Nanobody mutations against a Bacillota cupin protein

The target was a cupin type-2 domain-containing protein from Bacillota, possibly a single domain of it: MIIVNADLVQSDNRPAVLLKTLFSEKDLDGGRAKFGVITIPPKTRVPLHGMGSHEEDEYSIVIKGSIIAGSNHQEYRMNVGDASLIPAGEEHWAYNDGDEECQIVWVLVKR

The starting nanobody, numbered sequentially along its chain, was: EVQLVESGGGVVQPGGSLRLSCVASRIDLSLYIMAWYRQTPGNQRDWLATILRNGETVYADSVKGRFTVSRDNAKNTVYLQMNSLRPEDTALYYCRDFQTGYWGQGTLVTVSS

Predicted structure:
């Protein structure tokens, strides 16, 4: 069993959000997933411009605050306990329109 | 490990201006997303403004156009310039780093005639 405290993990250098990868594919022989937490400050969009996408399937759940998630010209409000699945290659964005930070646990799974 | 010290609070008349400072130790502020909050007695802390790692700024609607957040990396300091102050701006003001969630003791701003 491998244990990581997220508070001890340094975020990457993204300009607008705190993205922490807690586990990656290399932590297991034949590993296929990344696991982490993202913190999105108030009134902040991810990405800052345009749309995101990646080759992995993304599973996520909101654990603090709320977020507007966008994909395929549709928008969804996600509150604590709401989960999403974004298939590989699907363009997406998120916007924290509130005055509180939003925290989301995410998993990226290779196909 | 992160130490944030707010200063610059005081008593000011309505319509006046005040500049708050937040000095950081043990970290390089240019690598952090920093924010200002305020709190009145009996209430939750309200977010006011964020300065992103790239220097872009975001504001709460209640202070947009009156407050400006900035950063001086040479002094390892974040500022909150507050203009056109109103009695409802009376509060304890905090800076915060989103990486660790550390809160300082705050600096008191009182807006009264």
């Amino acid at each position: 069993m491998i244990i990581v405290n997220a508070d001890l993990v340094q975020s990457d250098n993204r300009p607008a959000v705190l993205l922490k990868t807690l586990f990656s594919e290399k932590d297991l022989d034949g590993g296929r997933a990344k696991f982490g937490v993202i913190t999105i400050p108030p009134k902040t969009r991810v990405p800052l411009h345009g749309m995101g996408s990646h080759e992995e399937d993304e599973y996520s759940i909101v654990i603090k605050g709320s977020i507007i998630a966008g994909s395929n010209h549709q928008e969804y409000r996600m509150n604590v306990g709401d989960a999403s699945l974004i298939p590989a290659g699907e363009e997406h964005w998120a916007y924290n329109d509130g005055d509180e930070e939003c925290q989301i646990v995410w998993v990226l799974v290779k196909r | 490990e992160v130490q944030l010290v707010e200063s610059g609070g005081g008593v000011v008349q309505p319509g006046g201006s005040l500049r708050l400072s937040c000095v950081a130790s043990r970290i390089d502020l240019s690598l952090y997303i920093m924010a200002w909050y305020r709190q009145t007695p009996g209430n939750q802390r309200d977010w006011l403004a964020t300065i992103l790692r790239n220097g872009e700024t975001v504001y709460a609607d209640s202070v947009k156009g009156r407050f400006t957040v900035s950063r001086d990396n040479a002094k390892n300091t974040v500022y909150l310039q507050m203009n056109s102050l109103r009695p409802e701006d009376t509060a304890l003001y905090y800076c915060r780093d989103f990486q660790t969630g550390y809160w300082g003791q705050g600096t008191l701003v009182t807006v009264s005639s």

All structures and binding outcomes here were computed predictions, and none came from an assay.

Variant 1. What R53H and F98R did together was sharply reduce predicted binding. In the template, the starting nanobody, CDR2 residue R53 hydrogen-bonded to target S11 and the backbone of D12, R14, P15 and V17, and lay along N13 to P15. F98 in CDR3 packed against target L18, P41, P42 and E101. The variant could not be placed reliably. Histidine lacks arginine's reach, and R98 brought charge to a largely nonpolar patch, so either could have contributed.

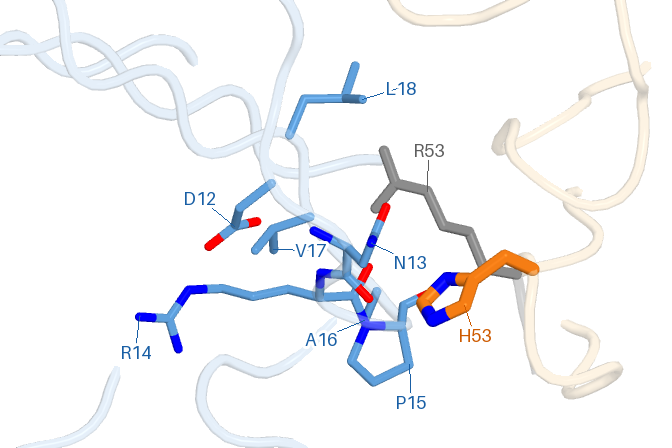
R53H laid onto the template's pose beside target D12 to L18, with the old side chain gray, the new one orange and target residues blue. Only one of the repeated predictions is pictured each time, with dashes for its possible hydrogen bonds; the text goes by what most predictions agree on, which may be fewer bonds.

Variant 2. Following R53N alone, the complex showed severely impaired predicted binding, and no dependable pose emerged. Asparagine can donate hydrogen bonds, but it was probably too short to span the target loop as arginine had. Polarity alone did not appear sufficient here.

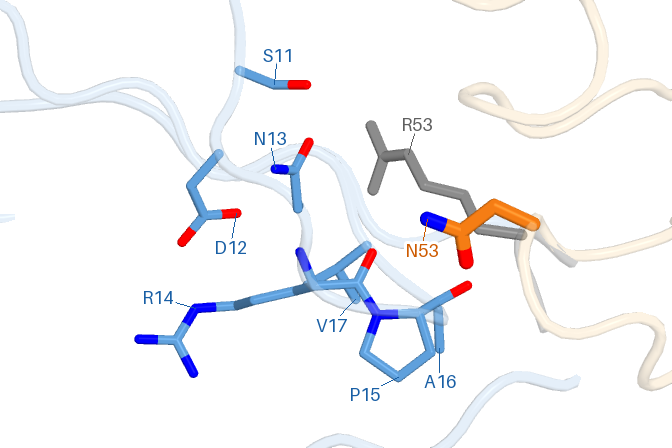
R53N laid onto the template's pose beside target S11 to V17.

Variant 3. Introduced into this binder, Y32N, T50G and L52V were a setback for predicted binding. Y32 in CDR1 and T50 in CDR2 had only grazed target Q10 and P41, respectively, and their replacements made no lasting contact. L52 in CDR2 had packed against target A16 and L48, whereas V52 just brushed P42 in a different pose. Smaller side chains may have left the surface underfilled, though no mutation was isolated.

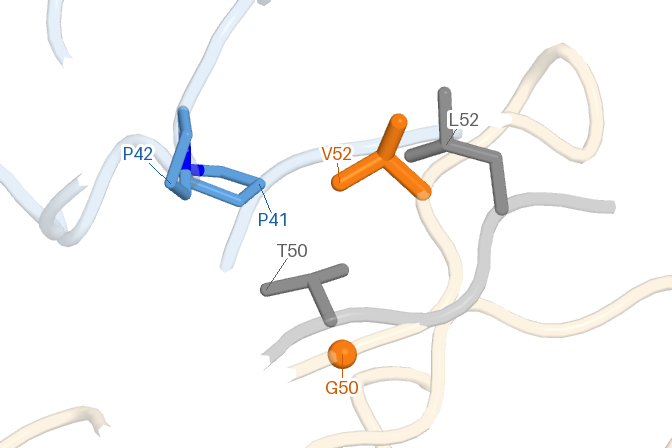
L52V and T50G near target P41 and P42, with the old binder laid onto the new pose.

Variant 4. When R53L and Q99H were introduced into the template, modelled binding was weakened. L53 kept only packing on target P15. In CDR3, Q99 had hydrogen-bonded to target S11 and the V9 backbone; H99 made a backbone hydrogen bond with S11 and rested against N13. The pose shifted, and binder Y37 gained a hydrogen bond to target E101, but binder I33, L52 and N54 lost their packing on V17, A16 and P15, respectively. Leucine's inability to form side-chain hydrogen bonds plausibly loosened the hold on the loop.

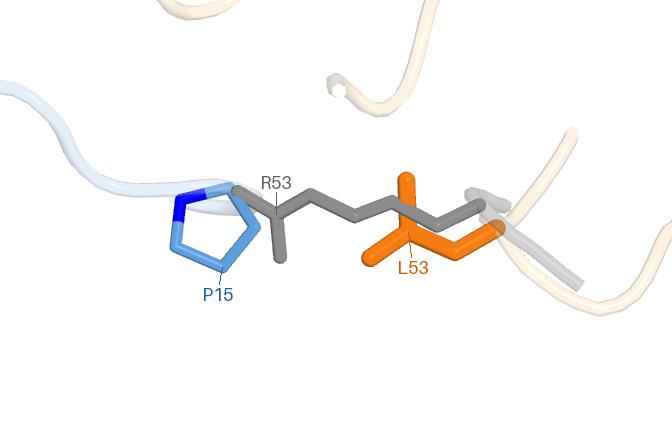
R53L beside target P15, with the old binder laid onto the new pose.

Variant 5. What R53T, E56F and Q99E did was reduce predicted binding. T53 retained only the main-chain hydrogen bond with target P15. F56 in CDR2 skimmed target L48, just as E56 had. E99 lost the bond to V9 but hydrogen-bonded to target S11 and packed on Q10, S11 and L18, while binder I33 gained P41. These additions apparently did not offset the missing arginine contacts.

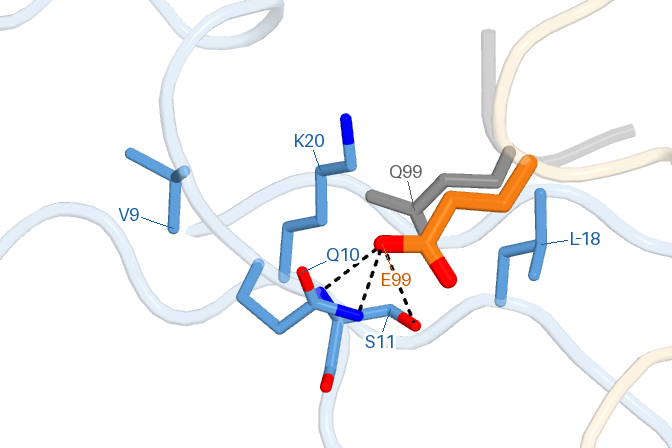
Q99E among target V9, Q10, S11, L18 and K20.

Variant 6. Following R96Q, the complex showed greatly impaired predicted binding. R96 in CDR3 had formed a salt bridge with target E101, and with glutamine there the binder found no convincing placement. This single mutation suggested that the charge pair was an anchor that a shorter, neutral side chain could not replace.

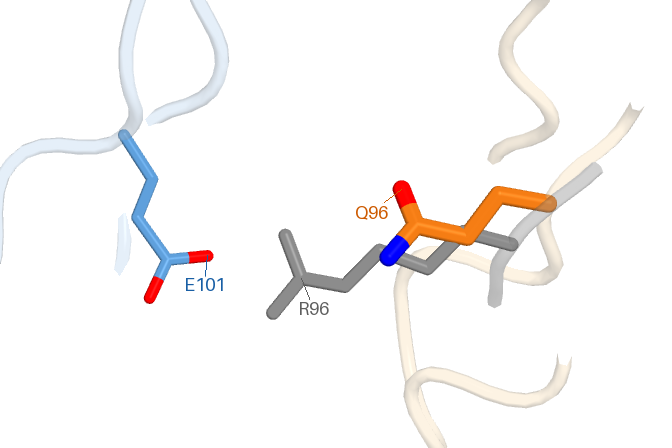
R96Q beside target E101.

Variant 7. Introduced together, L52M and R96N were a major setback for predicted binding, again without a trustworthy pose. Asparagine removed the salt bridge to target E101, which by analogy with variant 6 could have been enough. Whether the more flexible methionine suited target A16 and L48 remained unknown.

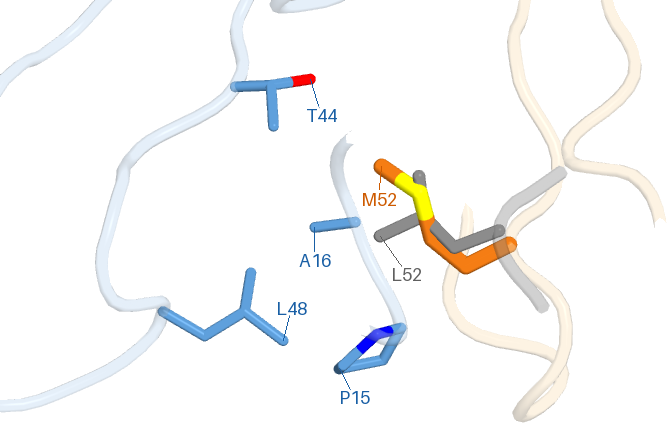
L52M laid onto the template's pose near target P15, A16, T44 and L48.

Variant 8. When V58N was introduced into the template, predicted binding was improved. V58 in CDR2 had simply packed on target K43. N58 kept that packing and added a hydrogen bond to the K43 backbone. An amide of similar size to valine thus appeared to exploit a polar group that valine could not use. This variant became the template.

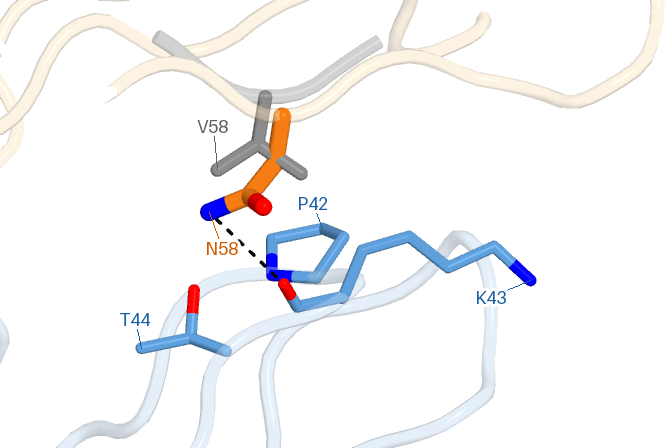
V58N beside target P42, K43 and T44.

Variant 9. What R53K and N58Y did was cut predicted binding drastically, leaving the pose uncertain. Lysine preserved the positive charge but not the broad guanidinium group suited to bonding with several parts of the target loop. Tyrosine replaced the compact amide at target K43 with a bulky ring. The two effects could not be separated.

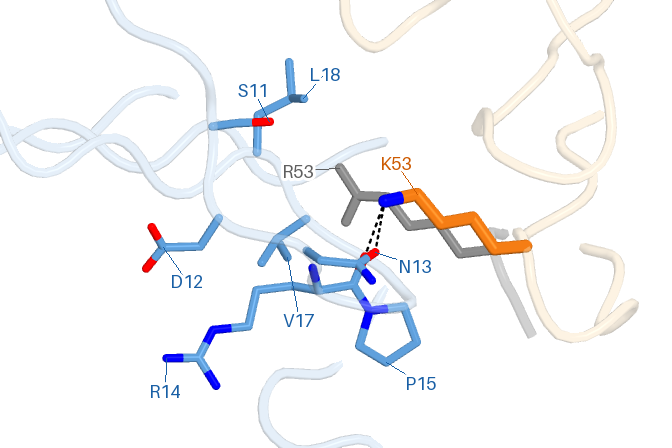
R53K beside target S11 to P15, V17 and L18.

Variant 10. Following R53T alone, the complex showed impaired predicted binding. T53 kept the main-chain bond and packing with target P15, and binder I33 gained contact with that proline. The hydrogen bonds to target S11, R14 and V17 disappeared, which probably accounted for the decline.

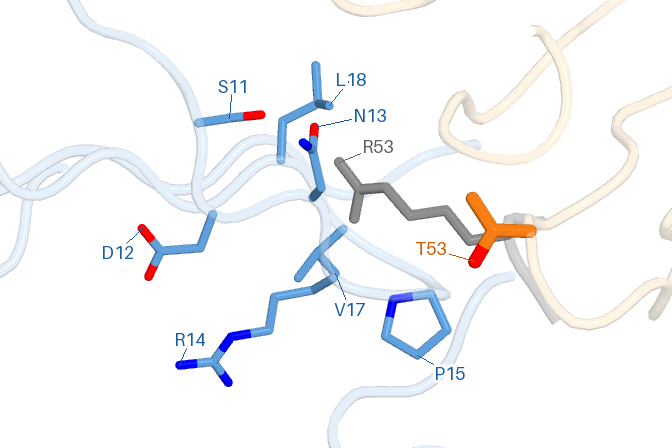
R53T beside target S11 to P15, V17 and L18.

Variant 11. Introduced into the N58 template, R53N was a large setback for predicted binding, as it had been in the starting nanobody. This time a pose was obtained, with N53 bonded to the target R14 backbone and packed on P15. The bonds to target S11, P15 and V17 were gone. Threonine had kept the P15 bond, but the contacts did not fully explain why asparagine fared so much worse.

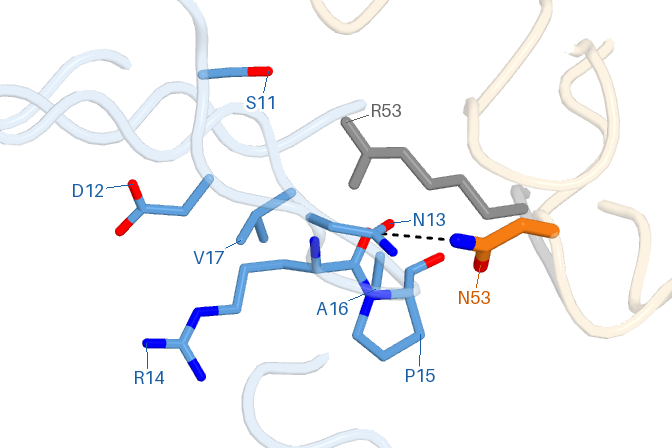
R53N beside target S11 to V17.

Variant 12. When L29I, L52I and R53T were introduced into the template, predicted binding was left essentially unchanged. Position 29 in CDR1 made no steady contact with either side chain. L52 had packed only on target A16 in this template, whereas I52 reached P15, A16 and L48. T53 hydrogen-bonded to and packed on P15 alone, a residue that binder I33 gained and N54 lost. Since R53T by itself had been unfavorable, the two isoleucines apparently compensated, most plausibly through the wider packing of I52. The template was retained.

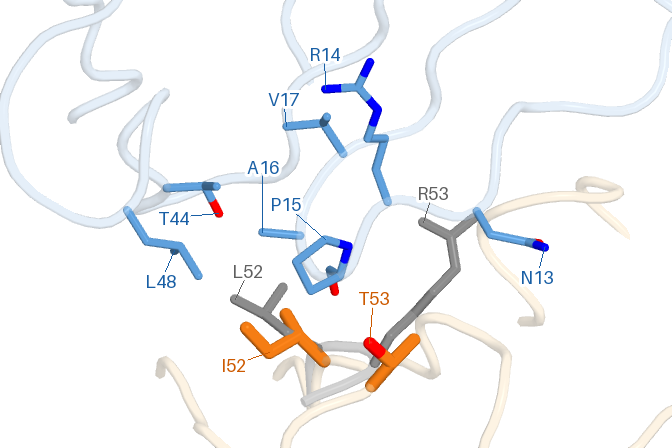
R53T and L52I near target N13 to V17, T44 and L48.

Variant 13. What R53T, N58T and Q99L did was greatly reduce predicted binding, with no reliable pose. The mutations replaced the arginine on the target loop, the amide bonded to target K43 and the glutamine that in this template packed on target L18. The drop exceeded that of R53T alone, which implicated N58T, Q99L or both.

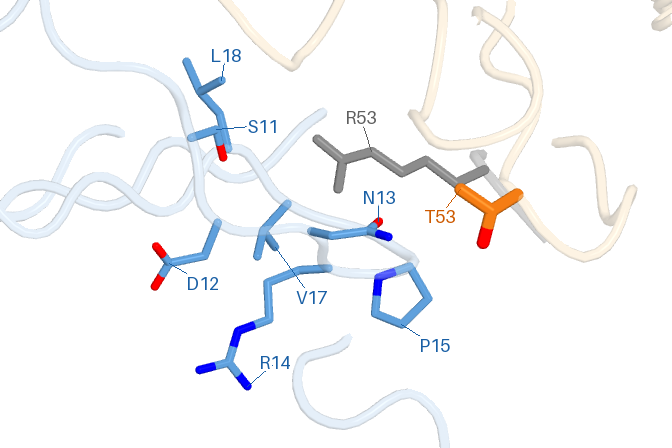
R53T beside target S11 to P15, V17 and L18.

Variant 14. Following T50V, R53Y and F98L, the complex showed heavily impaired predicted binding and no well-defined arrangement. T50 had made only glancing contact with target P41 and P42. Tyrosine was unlikely to reproduce the hydrogen bonds of R53, and leucine offered less surface than F98 had presented to target P41 and E101. The individual costs remained unresolved.

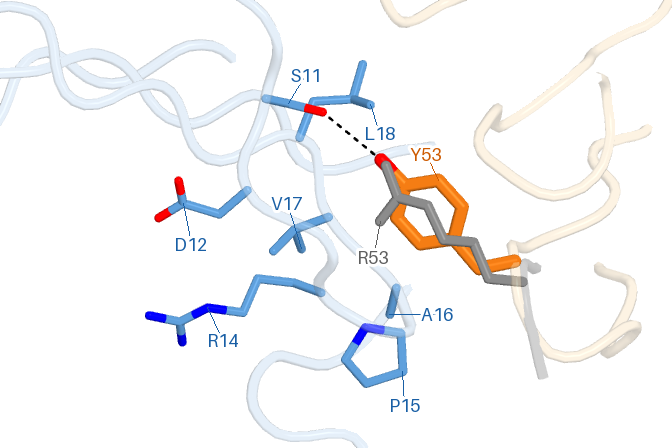
R53Y beside target S11, D12 and R14 to L18.

Variant 15. Introduced into this binder, Y32H, L52I and Q99N were an improvement for predicted binding. Neither Y32 nor H32 contacted the target consistently, and N99 packed on target L18 as Q99 had. I52 again extended the packing from target A16 to P15 and L48, now with R53 in place. Its branched shape may have fitted that nonpolar patch better, though it was never tested alone. All three mutations were carried into the template.

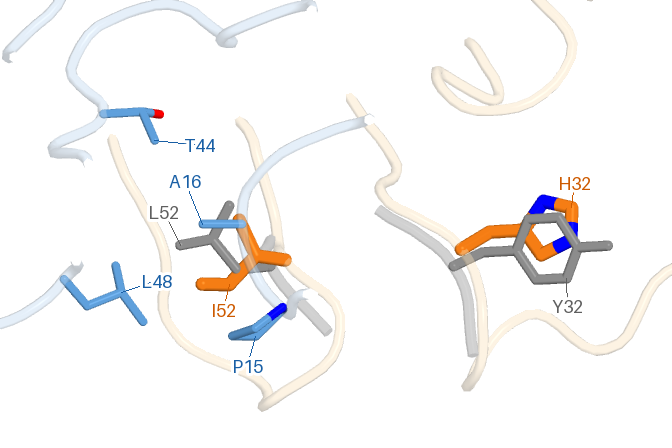
L52I and Y32H, with target P15, A16, T44 and L48 drawn.

Variant 16. When L29I and N99D were introduced into the template, predicted binding was improved. Position 29 still made no regular contact with the target, and binder D99 packed on target L18 just as N99 had. The contacts did not explain the gain, and neither mutation could be credited separately. Both were kept.

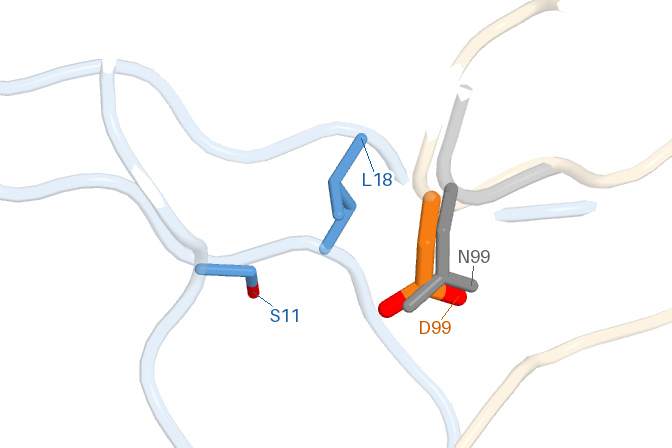
N99D beside target S11 and L18.

Variant 16 was the best design overall. It carried L29I, Y32H, L52I, V58N and Q99D relative to the start, had far better predicted binding and gave a confidently modelled interface.

Final sequence: EVQLVESGGGVVQPGGSLRLSCVASRIDISLHIMAWYRQTPGNQRDWLATIIRNGETNYADSVKGRFTVSRDNAKNTVYLQMNSLRPEDTALYYCRDFDTGYWGQGTLVTVSS

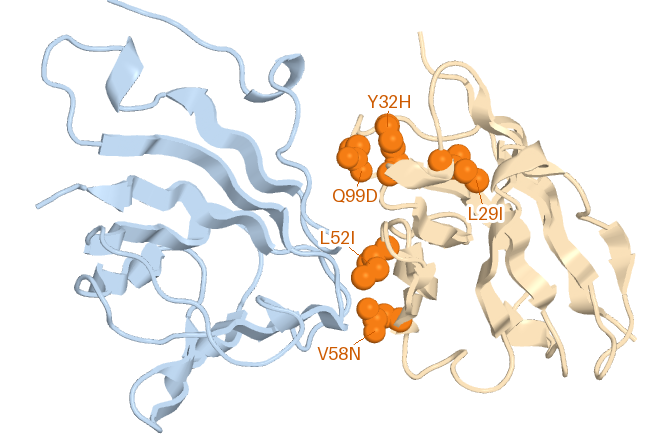
The final complex, with the target pale blue, the binder pale orange and the side chains that differ from the start as orange spheres.

The predictions favored two arginines on the binder. R53 hydrogen-bonded to the backbone of target R14, P15 and V17 in the final design, and no variant that replaced it surpassed its template. R96 supplied the positive partner for target E101. At position 58, they favored a compact amide able to bond with the target K43 backbone.

Around these polar contacts, the predictions favored close hydrophobic and aromatic packing: binder I52 on target P15, A16 and L48, I33 on A16, V17 and P41, and F98 on P41 and E101. Framework W47 covered target P42, K43 and D99, although neither it nor I33 was varied. The binder's own position 99 accommodated a short polar or acidic side chain beside target L18.

The clearest things to avoid, for predicted binding, were shortening R53 and neutralizing R96. Variants that replaced F98 or N58, or shrank positions 50 and 52, also fared poorly, but those mutations were only examined alongside others.